Mutations in an antibody Fv directed at Bacillus Hfq

The target was the RNA chaperone Hfq from Bacillus: MFLKFDAILQYLDHCKMPCKFILQNGKTLSGIIDGRDPYMIYVQTDDKTHCVFKGSIIDLIPAEKLDLKEINSTTSKWEKSKEAKRQHV

The starting Fv, with heavy (HC) and light (LC) chains each numbered sequentially, was: VH: QVQLQQSGPRLVRPSQTLSLTCAISGDSISTTSNRWSWIRQSPSRGLEWLGRTYYFSSWKNDYAVSVKSRITVNPDTSRNQFTLQLNSVTPEDTALYYCARNRVSNLGLKIWGQGTLVTVSS VL: QSALTQPASVSGSPGQSITISCTGTSSNVTYTNYVSWYQQHPDKAPKVLLYEVSKRASGVSSRFSGSKSGNTASLTISGLQAEDQADYHCSSFTIRRGYVFGGGTKLTVL

Co-folded model of the target and the binder:
Amino acid sequence: MFLKFDAILQYLDHCKMPCKFILQNGKTLSGIIDGRDPYMIYVQTDDKTHCVFKGSIIDLIPAEKLDLKEINSTTSKWEKSKEAKRQHV
Amino acid sequence: QVQLQQSGPRLVRPSQTLSLTCAISGDSISTTSNRWSWIRQSPSRGLEWLGRTYYFSSWKNDYAVSVKSRITVNPDTSRNQFTLQLNSVTPEDTALYYCARNRVSNLGLKIWGQGTLVTVSS
Amino acid sequence: QSALTQPASVSGSPGQSITISCTGTSSNVTYTNYVSWYQQHPDKAPKVLLYEVSKRASGVSSRFSGSKSGNTASLTISGLQAEDQADYHCSSFTIRRGYVFGGGTKLTVL
């Protein structure tokens, strides 16, 4: 099964799952994803919101085991719903 | 430095609504990294998380399945406090009620109120 | 019925080590990193000892340690002291269910 990294980020952002992010500089962030754009994720920690380049993430450790088939099917449904709404605007 | 002070009646009659208040000092209820919970404790059920409120783009609530149909947790930003309302109580709701706080990245409940013993009895 | 199963009581002598178990399911223990342990003395609110399975809260003695294997989390108290006599509660957190607690374990120091 092929699953896009952006689909995983979308899922984690939607469910506000706590995650650890290990960055290229060795820094670790603990928090939740509070928004994204094509190049960055915004990570809310206890102290502040961090703007993190997606490319600087070495490892992403969700607090809970991910069901990759469920993520793929769920995010596919969200994308189809968004496209349907745009066609009726 | 963060402290939680509870208040509310200690006796509630069956079928009525249990209402408790948790006042916050040393931090703001609106700080987006805070999570504000209600937990209760009884000899028969032990510790039982009831629900929480927090601000994350908008005010959010998560409720335990066991009480979801009867519970409301409301923030009051002007008074820097939050409330528990539990509808249609029975004697099985008799317990020691606590409010507690955790932060978004640390799910351990570190800050607790002093506890309020609520008896549900005729 | 508690979502997490703990022994009702455990006892030990000063200086010994004891272990308290906390058994759940794959969904509420195995597949979450957020397992916590609380100590509660009589008439006091619970105090968090460990979070994220094995991380000690600030000010907690290194005598307290935690681990997880399969669907069971464990709290180990080494060098048992009289002041360790208390109730101990495990909990886990998941997005779907929030917090769930064990039934609690009364530790007696003999």

All structures and effects on binding described here were computational predictions, not measurements.

In round 1, LC Thr30→Gly decreased predicted affinity relative to the starting design. This CDR-L1 threonine had no consistent contact with Hfq, yet the glycine variant could not be placed reliably. Contacts did not explain the loss, although glycine may have loosened the loop.

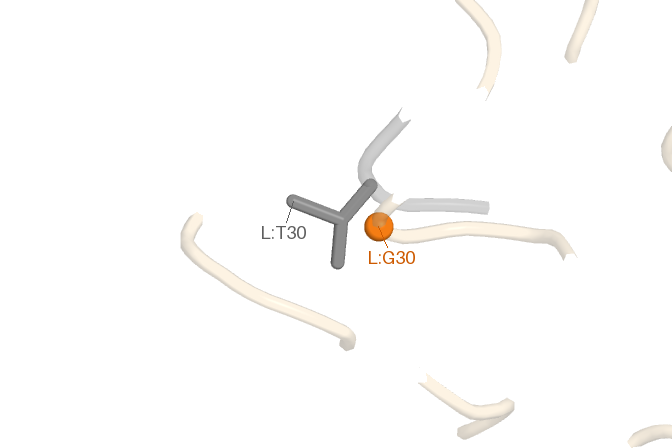
LC Thr30→Gly, with the old residue gray and the new one orange; Hfq residues, blue in other close-ups, are too distant to be drawn. These views use one predicted model apiece and draw its polar contacts as dashes; a bond that most other predictions lack is treated as absent in the text.

Round 2 examined LC Ile95→Tyr, which was predicted to reduce binding greatly. In CDR-L3, the isoleucine lay against Hfq Met17 and Pro18, and its backbone hydrogen-bonded to Hfq Glu64. The variant had no dependable binding mode, suggesting too little room for an aromatic ring.

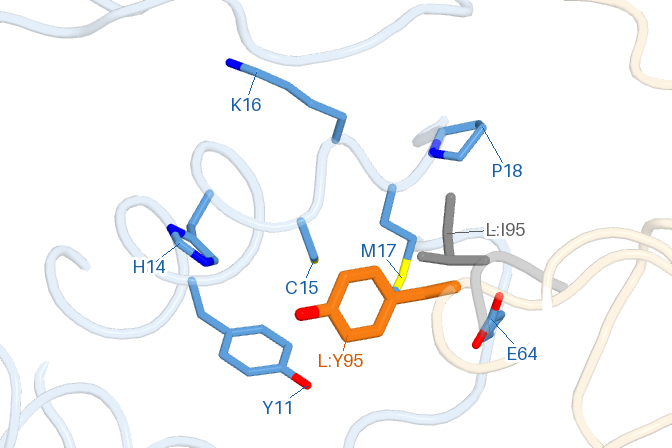
LC Ile95→Tyr near Hfq Met17, Pro18 and Glu64.

With LC Tyr31→Trp and LC Phe93→Leu in round 3, modelled binding fell sharply. LC Tyr31 had rested against Hfq Lys65, their backbones hydrogen-bonded, whereas LC Phe93 only grazed Hfq Glu64. The new complex was uncertain, and neither mutation could be blamed alone.

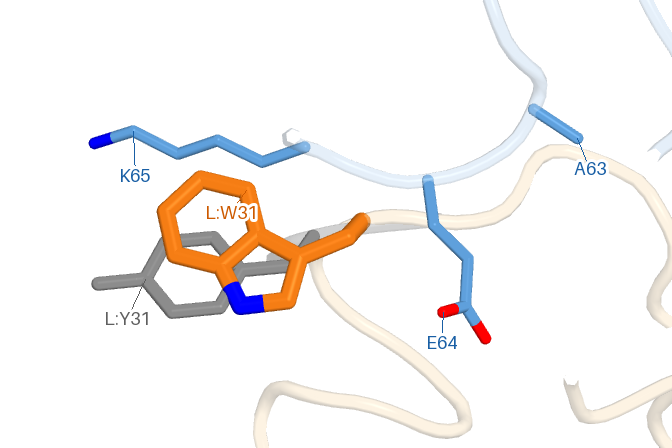
LC Tyr31→Trp with Hfq Ala63, Glu64 and Lys65.

After HC Val104→Ile and LC Ile95→Val in round 4, predicted binding improved. In CDR-H3, the longer side chain kept its contact with Hfq Ile32 and exchanged packing against Hfq Thr45 and Asp46 for the strand residues Gly31 and Gln44. The shorter LC Val95 retained Hfq Met17 but released Pro18. Both positions kept their backbone hydrogen bonds, to Hfq Asp46 and Glu64 respectively. Elsewhere, HC Ser57 gained a hydrogen bond to Hfq Asp34, and HC Ser105 no longer lay against Hfq Ser30. A better fit along the strands may have helped, but the mutations were not tested separately. The double mutant became the current lead.

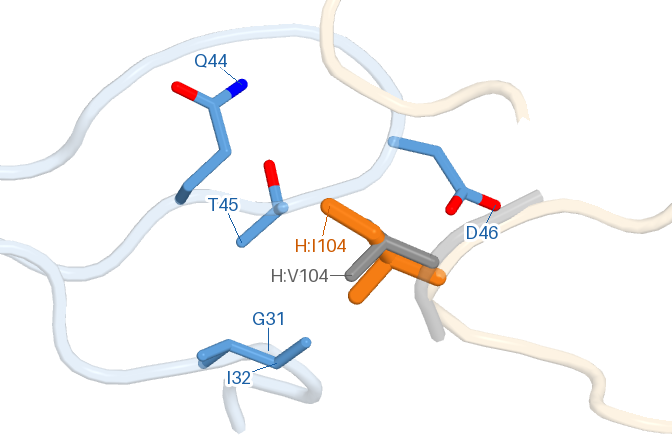
HC Val104→Ile with Hfq Gly31, Ile32, Gln44, Thr45 and Asp46.

In round 5, HC Phe56→Gln lowered computed affinity relative to the current lead. The CDR-H2 ring had covered Hfq Lys16, Ile32, Asp34 and Gln44. With glutamine, the Fv sat differently, and this residue merely brushed Hfq Tyr11, Cys15 and Glu70. The broad nonpolar ring probably anchored the original orientation better than a flexible amide could.

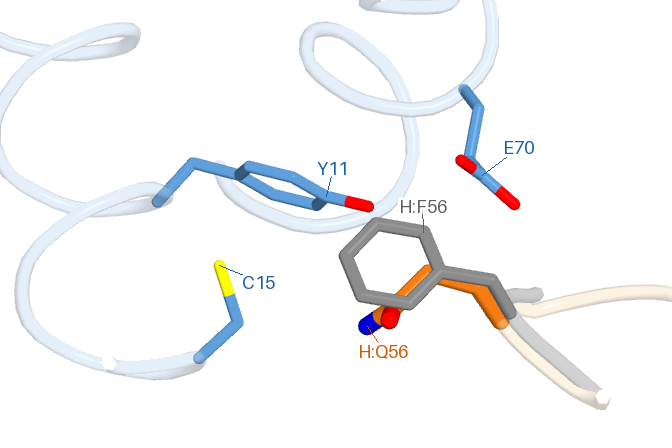
HC Phe56→Gln near Hfq Tyr11, Cys15 and Glu70, with the previous Fv superimposed on the new pose.

Round 6 tested HC Ser105→Phe, and the prediction was much weaker binding. This CDR-H3 serine hydrogen-bonded to Hfq Asp46 through both backbone and side chain. Phenylalanine gave no convincing complex, plausibly because it removed the hydroxyl and put bulk beside the carboxylate.

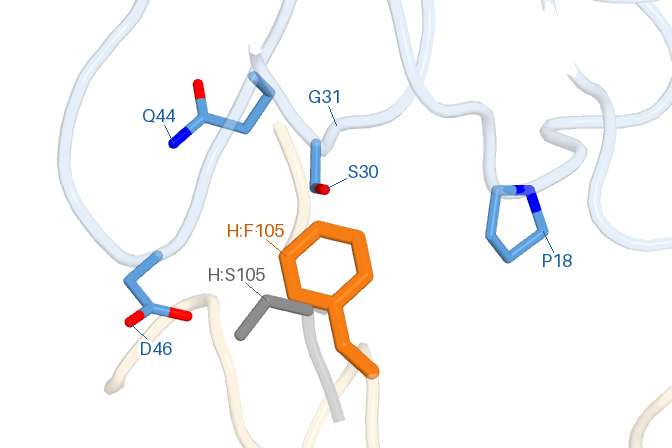
HC Ser105→Phe with Hfq Pro18, Ser30, Gly31, Gln44 and Asp46.

With HC Ser57→Lys in round 7, modelled binding stayed about level. The serine's hydrogen bond to Hfq Asp34 gave way to packing and a salt bridge with the same residue. The cost of desolvating and ordering lysine may have offset the charge pairing, and serine was retained.

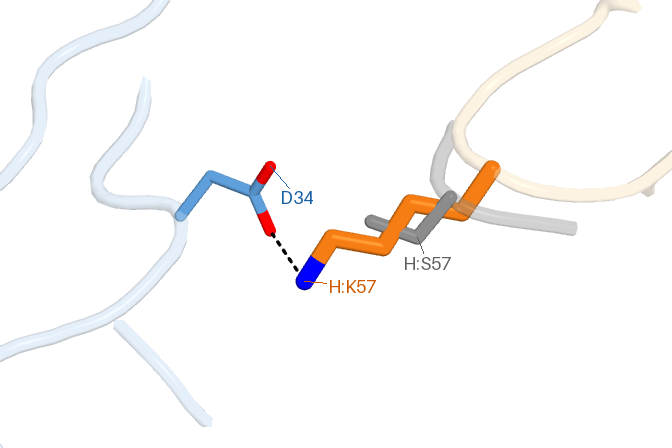
HC Ser57→Lys beside Hfq Asp34.

Predicted binding deteriorated after HC Arg103→Asn in round 8. Both side chains lay against Hfq Asp46, but only arginine hydrogen-bonded to its backbone. Asparagine can also donate hydrogen bonds, but presumably lacked the reach.

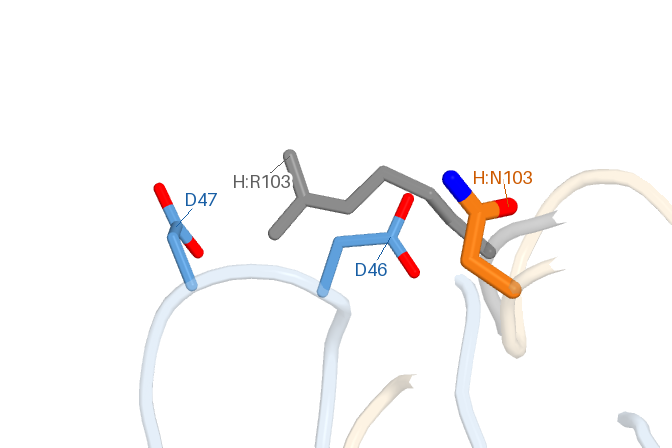
HC Arg103→Asn with Hfq Asp46 and Asp47.

In round 9, the HC Thr32→His variant roughly matched the current lead in computed affinity. The CDR-H1 threonine made only marginal contact with Hfq Gln44, while histidine packed against it. This fuller contact apparently added little, and the mutation was not kept.

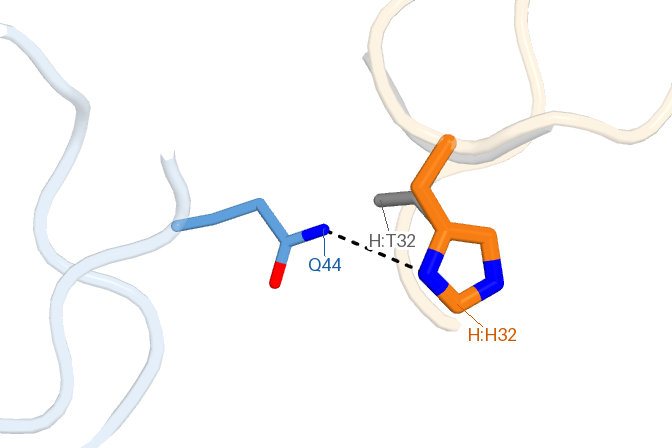
HC Thr32→His beside Hfq Gln44.

Round 10 combined HC Arg103→Pro with HC Ile104→Val and was predicted to reduce binding. Proline lost the hydrogen bond to the Hfq Asp46 backbone and scarcely reached that residue. Valine returned to Hfq Ile32, Thr45 and Asp46, but without the backbone hydrogen bond it had made in the starting design. Proline may therefore have distorted the loop, although the individual effects were unresolved.

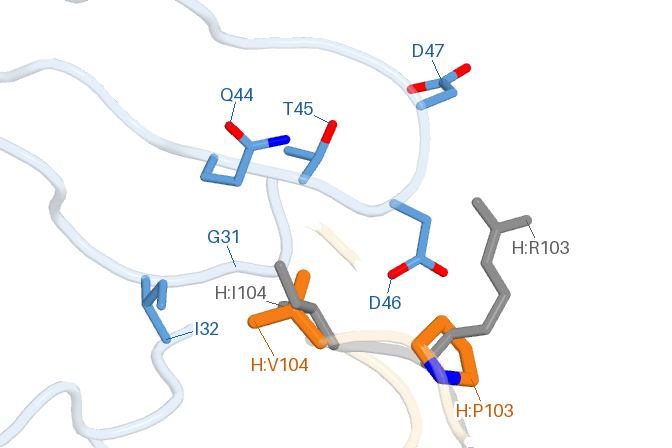
HC Arg103→Pro and HC Ile104→Val with Hfq Gly31, Ile32 and Gln44 through Asp47.

With LC Tyr31→Arg in round 11, modelled binding rose. Arginine preserved the packing and backbone pairing with Hfq Lys65 and added a side-chain hydrogen bond to that residue's backbone. The new bond seemingly outweighed the cost of bringing positive charges together. The mutation joined the current lead.

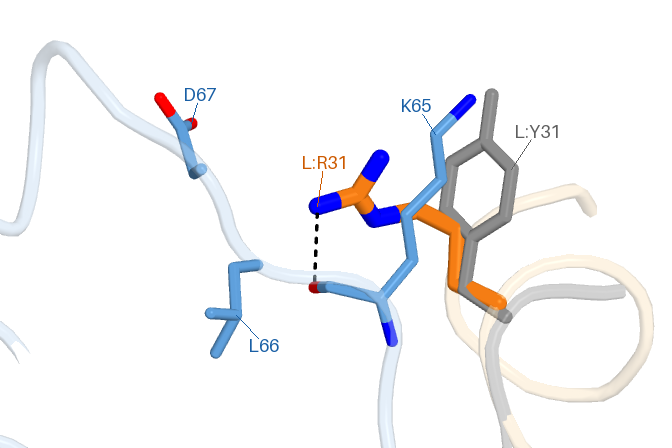
LC Tyr31→Arg with Hfq Lys65, Leu66 and Asp67.

After HC Leu107→Ile and LC Thr32→Glu in round 12, predicted binding worsened. Isoleucine settled against Hfq Pro18, which leucine had only skimmed. Glutamate, like threonine, remained at the fringe of Hfq Ala63 and Glu64, and also approached Hfq Lys65. LC Tyr34 gained hydrogen bonds to the backbone of Hfq Lys20, Ile61 and Ala63. However, the side-chain bonds from HC Ser57 to Hfq Asp34 and from LC Arg31 to Hfq Lys65 disappeared, as did packing of LC Asn33 against Hfq Ala63. These losses, or repulsion from Hfq Glu64, may have dominated, but neither mutation was isolated.

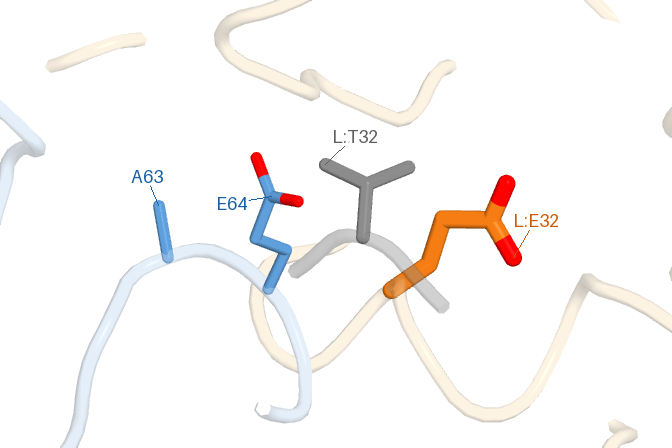
LC Thr32→Glu with Hfq Ala63 and Glu64.

In round 13, HC Ser105→Lys with LC Tyr34→Asn greatly decreased computed affinity. The pair removed the hydroxyl bonded to Hfq Asp46 and the ring lying against Hfq Pro18 and Ala63. No reliable arrangement emerged, so the new contacts could not be assessed.

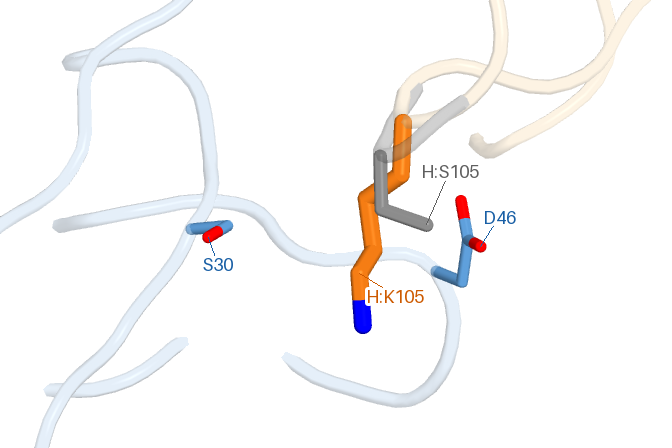
HC Ser105→Lys with Hfq Ser30 and Asp46.

Round 14 examined LC Tyr34→Val, which was predicted to enhance binding. Valine gave up the ring's packing against Hfq Pro18 and Ala63, keeping only slight contact with the latter, and HC Leu107 now rested against Hfq Pro18. The bond from HC Ser57 to Hfq Asp34 and the packing of LC Asn33 against Hfq Ala63 were lost. Removing the ring may have let CDR-H3 sit closer, though the contacts did not fully explain the gain. The mutation was carried into the current lead.

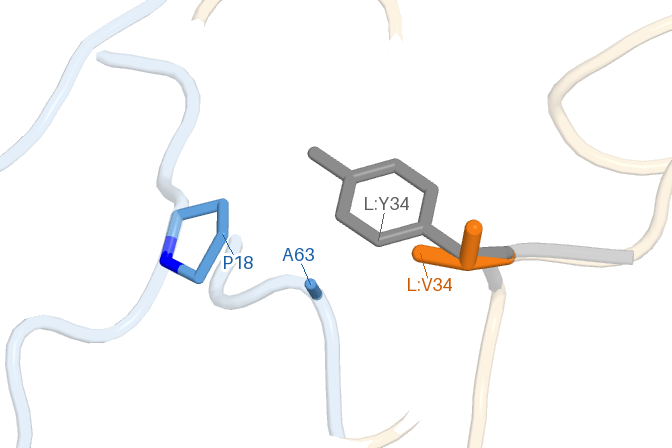
LC Tyr34→Val with Hfq Pro18 and Ala63.

With HC Leu107→Phe in round 15, modelled binding dropped steeply. Phenylalanine still lay against Hfq Pro18, and HC Thr32 gained a hydrogen bond to Hfq Gln44. The contacts thus left the loss unexplained, though the rigid ring may have fitted poorly.

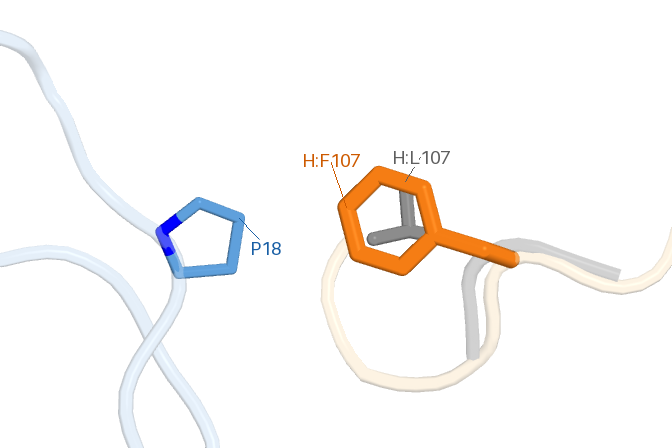
HC Leu107→Phe beside Hfq Pro18.

After HC Ser33→Tyr and HC Ser105→Lys in round 16, predicted binding deteriorated severely. Tyrosine still touched Hfq Asp46 but lost the serine's hydrogen bond to its backbone. Lysine lay against Hfq Ser30 and Asp46, keeping the backbone bond to Asp46 but not the side-chain one. HC Arg103 also lost its bond to that residue. New hydrogen bonds from HC Thr32 to Hfq Gln44 and from HC Ser57 to Hfq Asp34 did not compensate, suggesting that the network around Hfq Asp46 mattered more.

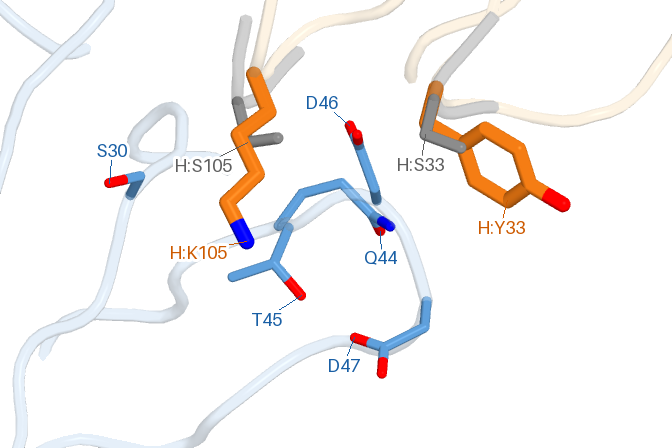
HC Ser33→Tyr and HC Ser105→Lys with Hfq Ser30 and Gln44 through Asp47.

The best design of the series carried HC Val104→Ile, LC Tyr31→Arg, LC Tyr34→Val and LC Ile95→Val. It had a confidently modelled interface and was predicted to bind far better than the starting Fv. Its sequence was: VH: QVQLQQSGPRLVRPSQTLSLTCAISGDSISTTSNRWSWIRQSPSRGLEWLGRTYYFSSWKNDYAVSVKSRITVNPDTSRNQFTLQLNSVTPEDTALYYCARNRISNLGLKIWGQGTLVTVSS VL: QSALTQPASVSGSPGQSITISCTGTSSNVTRTNVVSWYQQHPDKAPKVLLYEVSKRASGVSSRFSGSKSGNTASLTISGLQAEDQADYHCSSFTVRRGYVFGGGTKLTVL

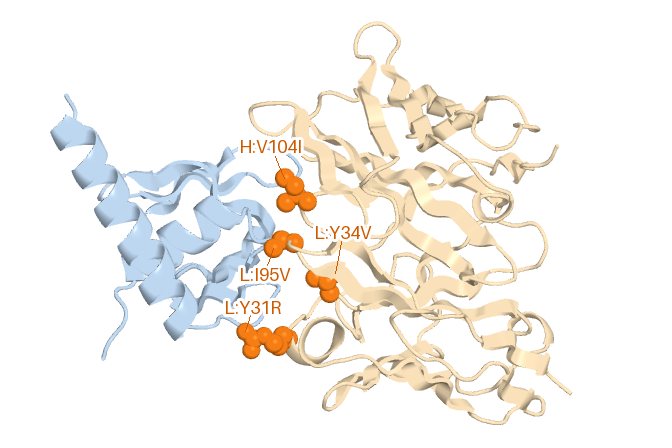
The final complex, with Hfq pale blue, the Fv pale orange and side chains differing from the start as orange spheres.

Overall, the predictions favored hydrogen bonds around Hfq Asp46, supplied by small hydroxyl side chains at HC Ser33 and Ser105 and a long donor at HC Arg103. The strand surface around Hfq Ile32 and Gln44 suited aromatic HC Phe56 and aliphatic HC Ile104, whose advantage was seen together with LC Val95. Near Hfq Met17 and Pro18, moderate aliphatic residues were preferred: LC Val95, LC Val34 and HC Leu107. The backbone of Hfq Pro62, Ala63 and Lys65 offered hydrogen bonds to LC Asn33 and Arg31, while acidic LC Glu52, which was not varied, paired with Hfq Lys20.

The predictions argued against aromatic rings at LC 95 or HC 107, large residues at HC 105, glutamine at HC 56, shorter residues at HC 103 and glycine at LC 30. Added contact at HC 32 or HC 57 brought no clear benefit, so the models favored preserving the Hfq Asp46 network and matching side-chain size to the surface over simply enlarging the interface.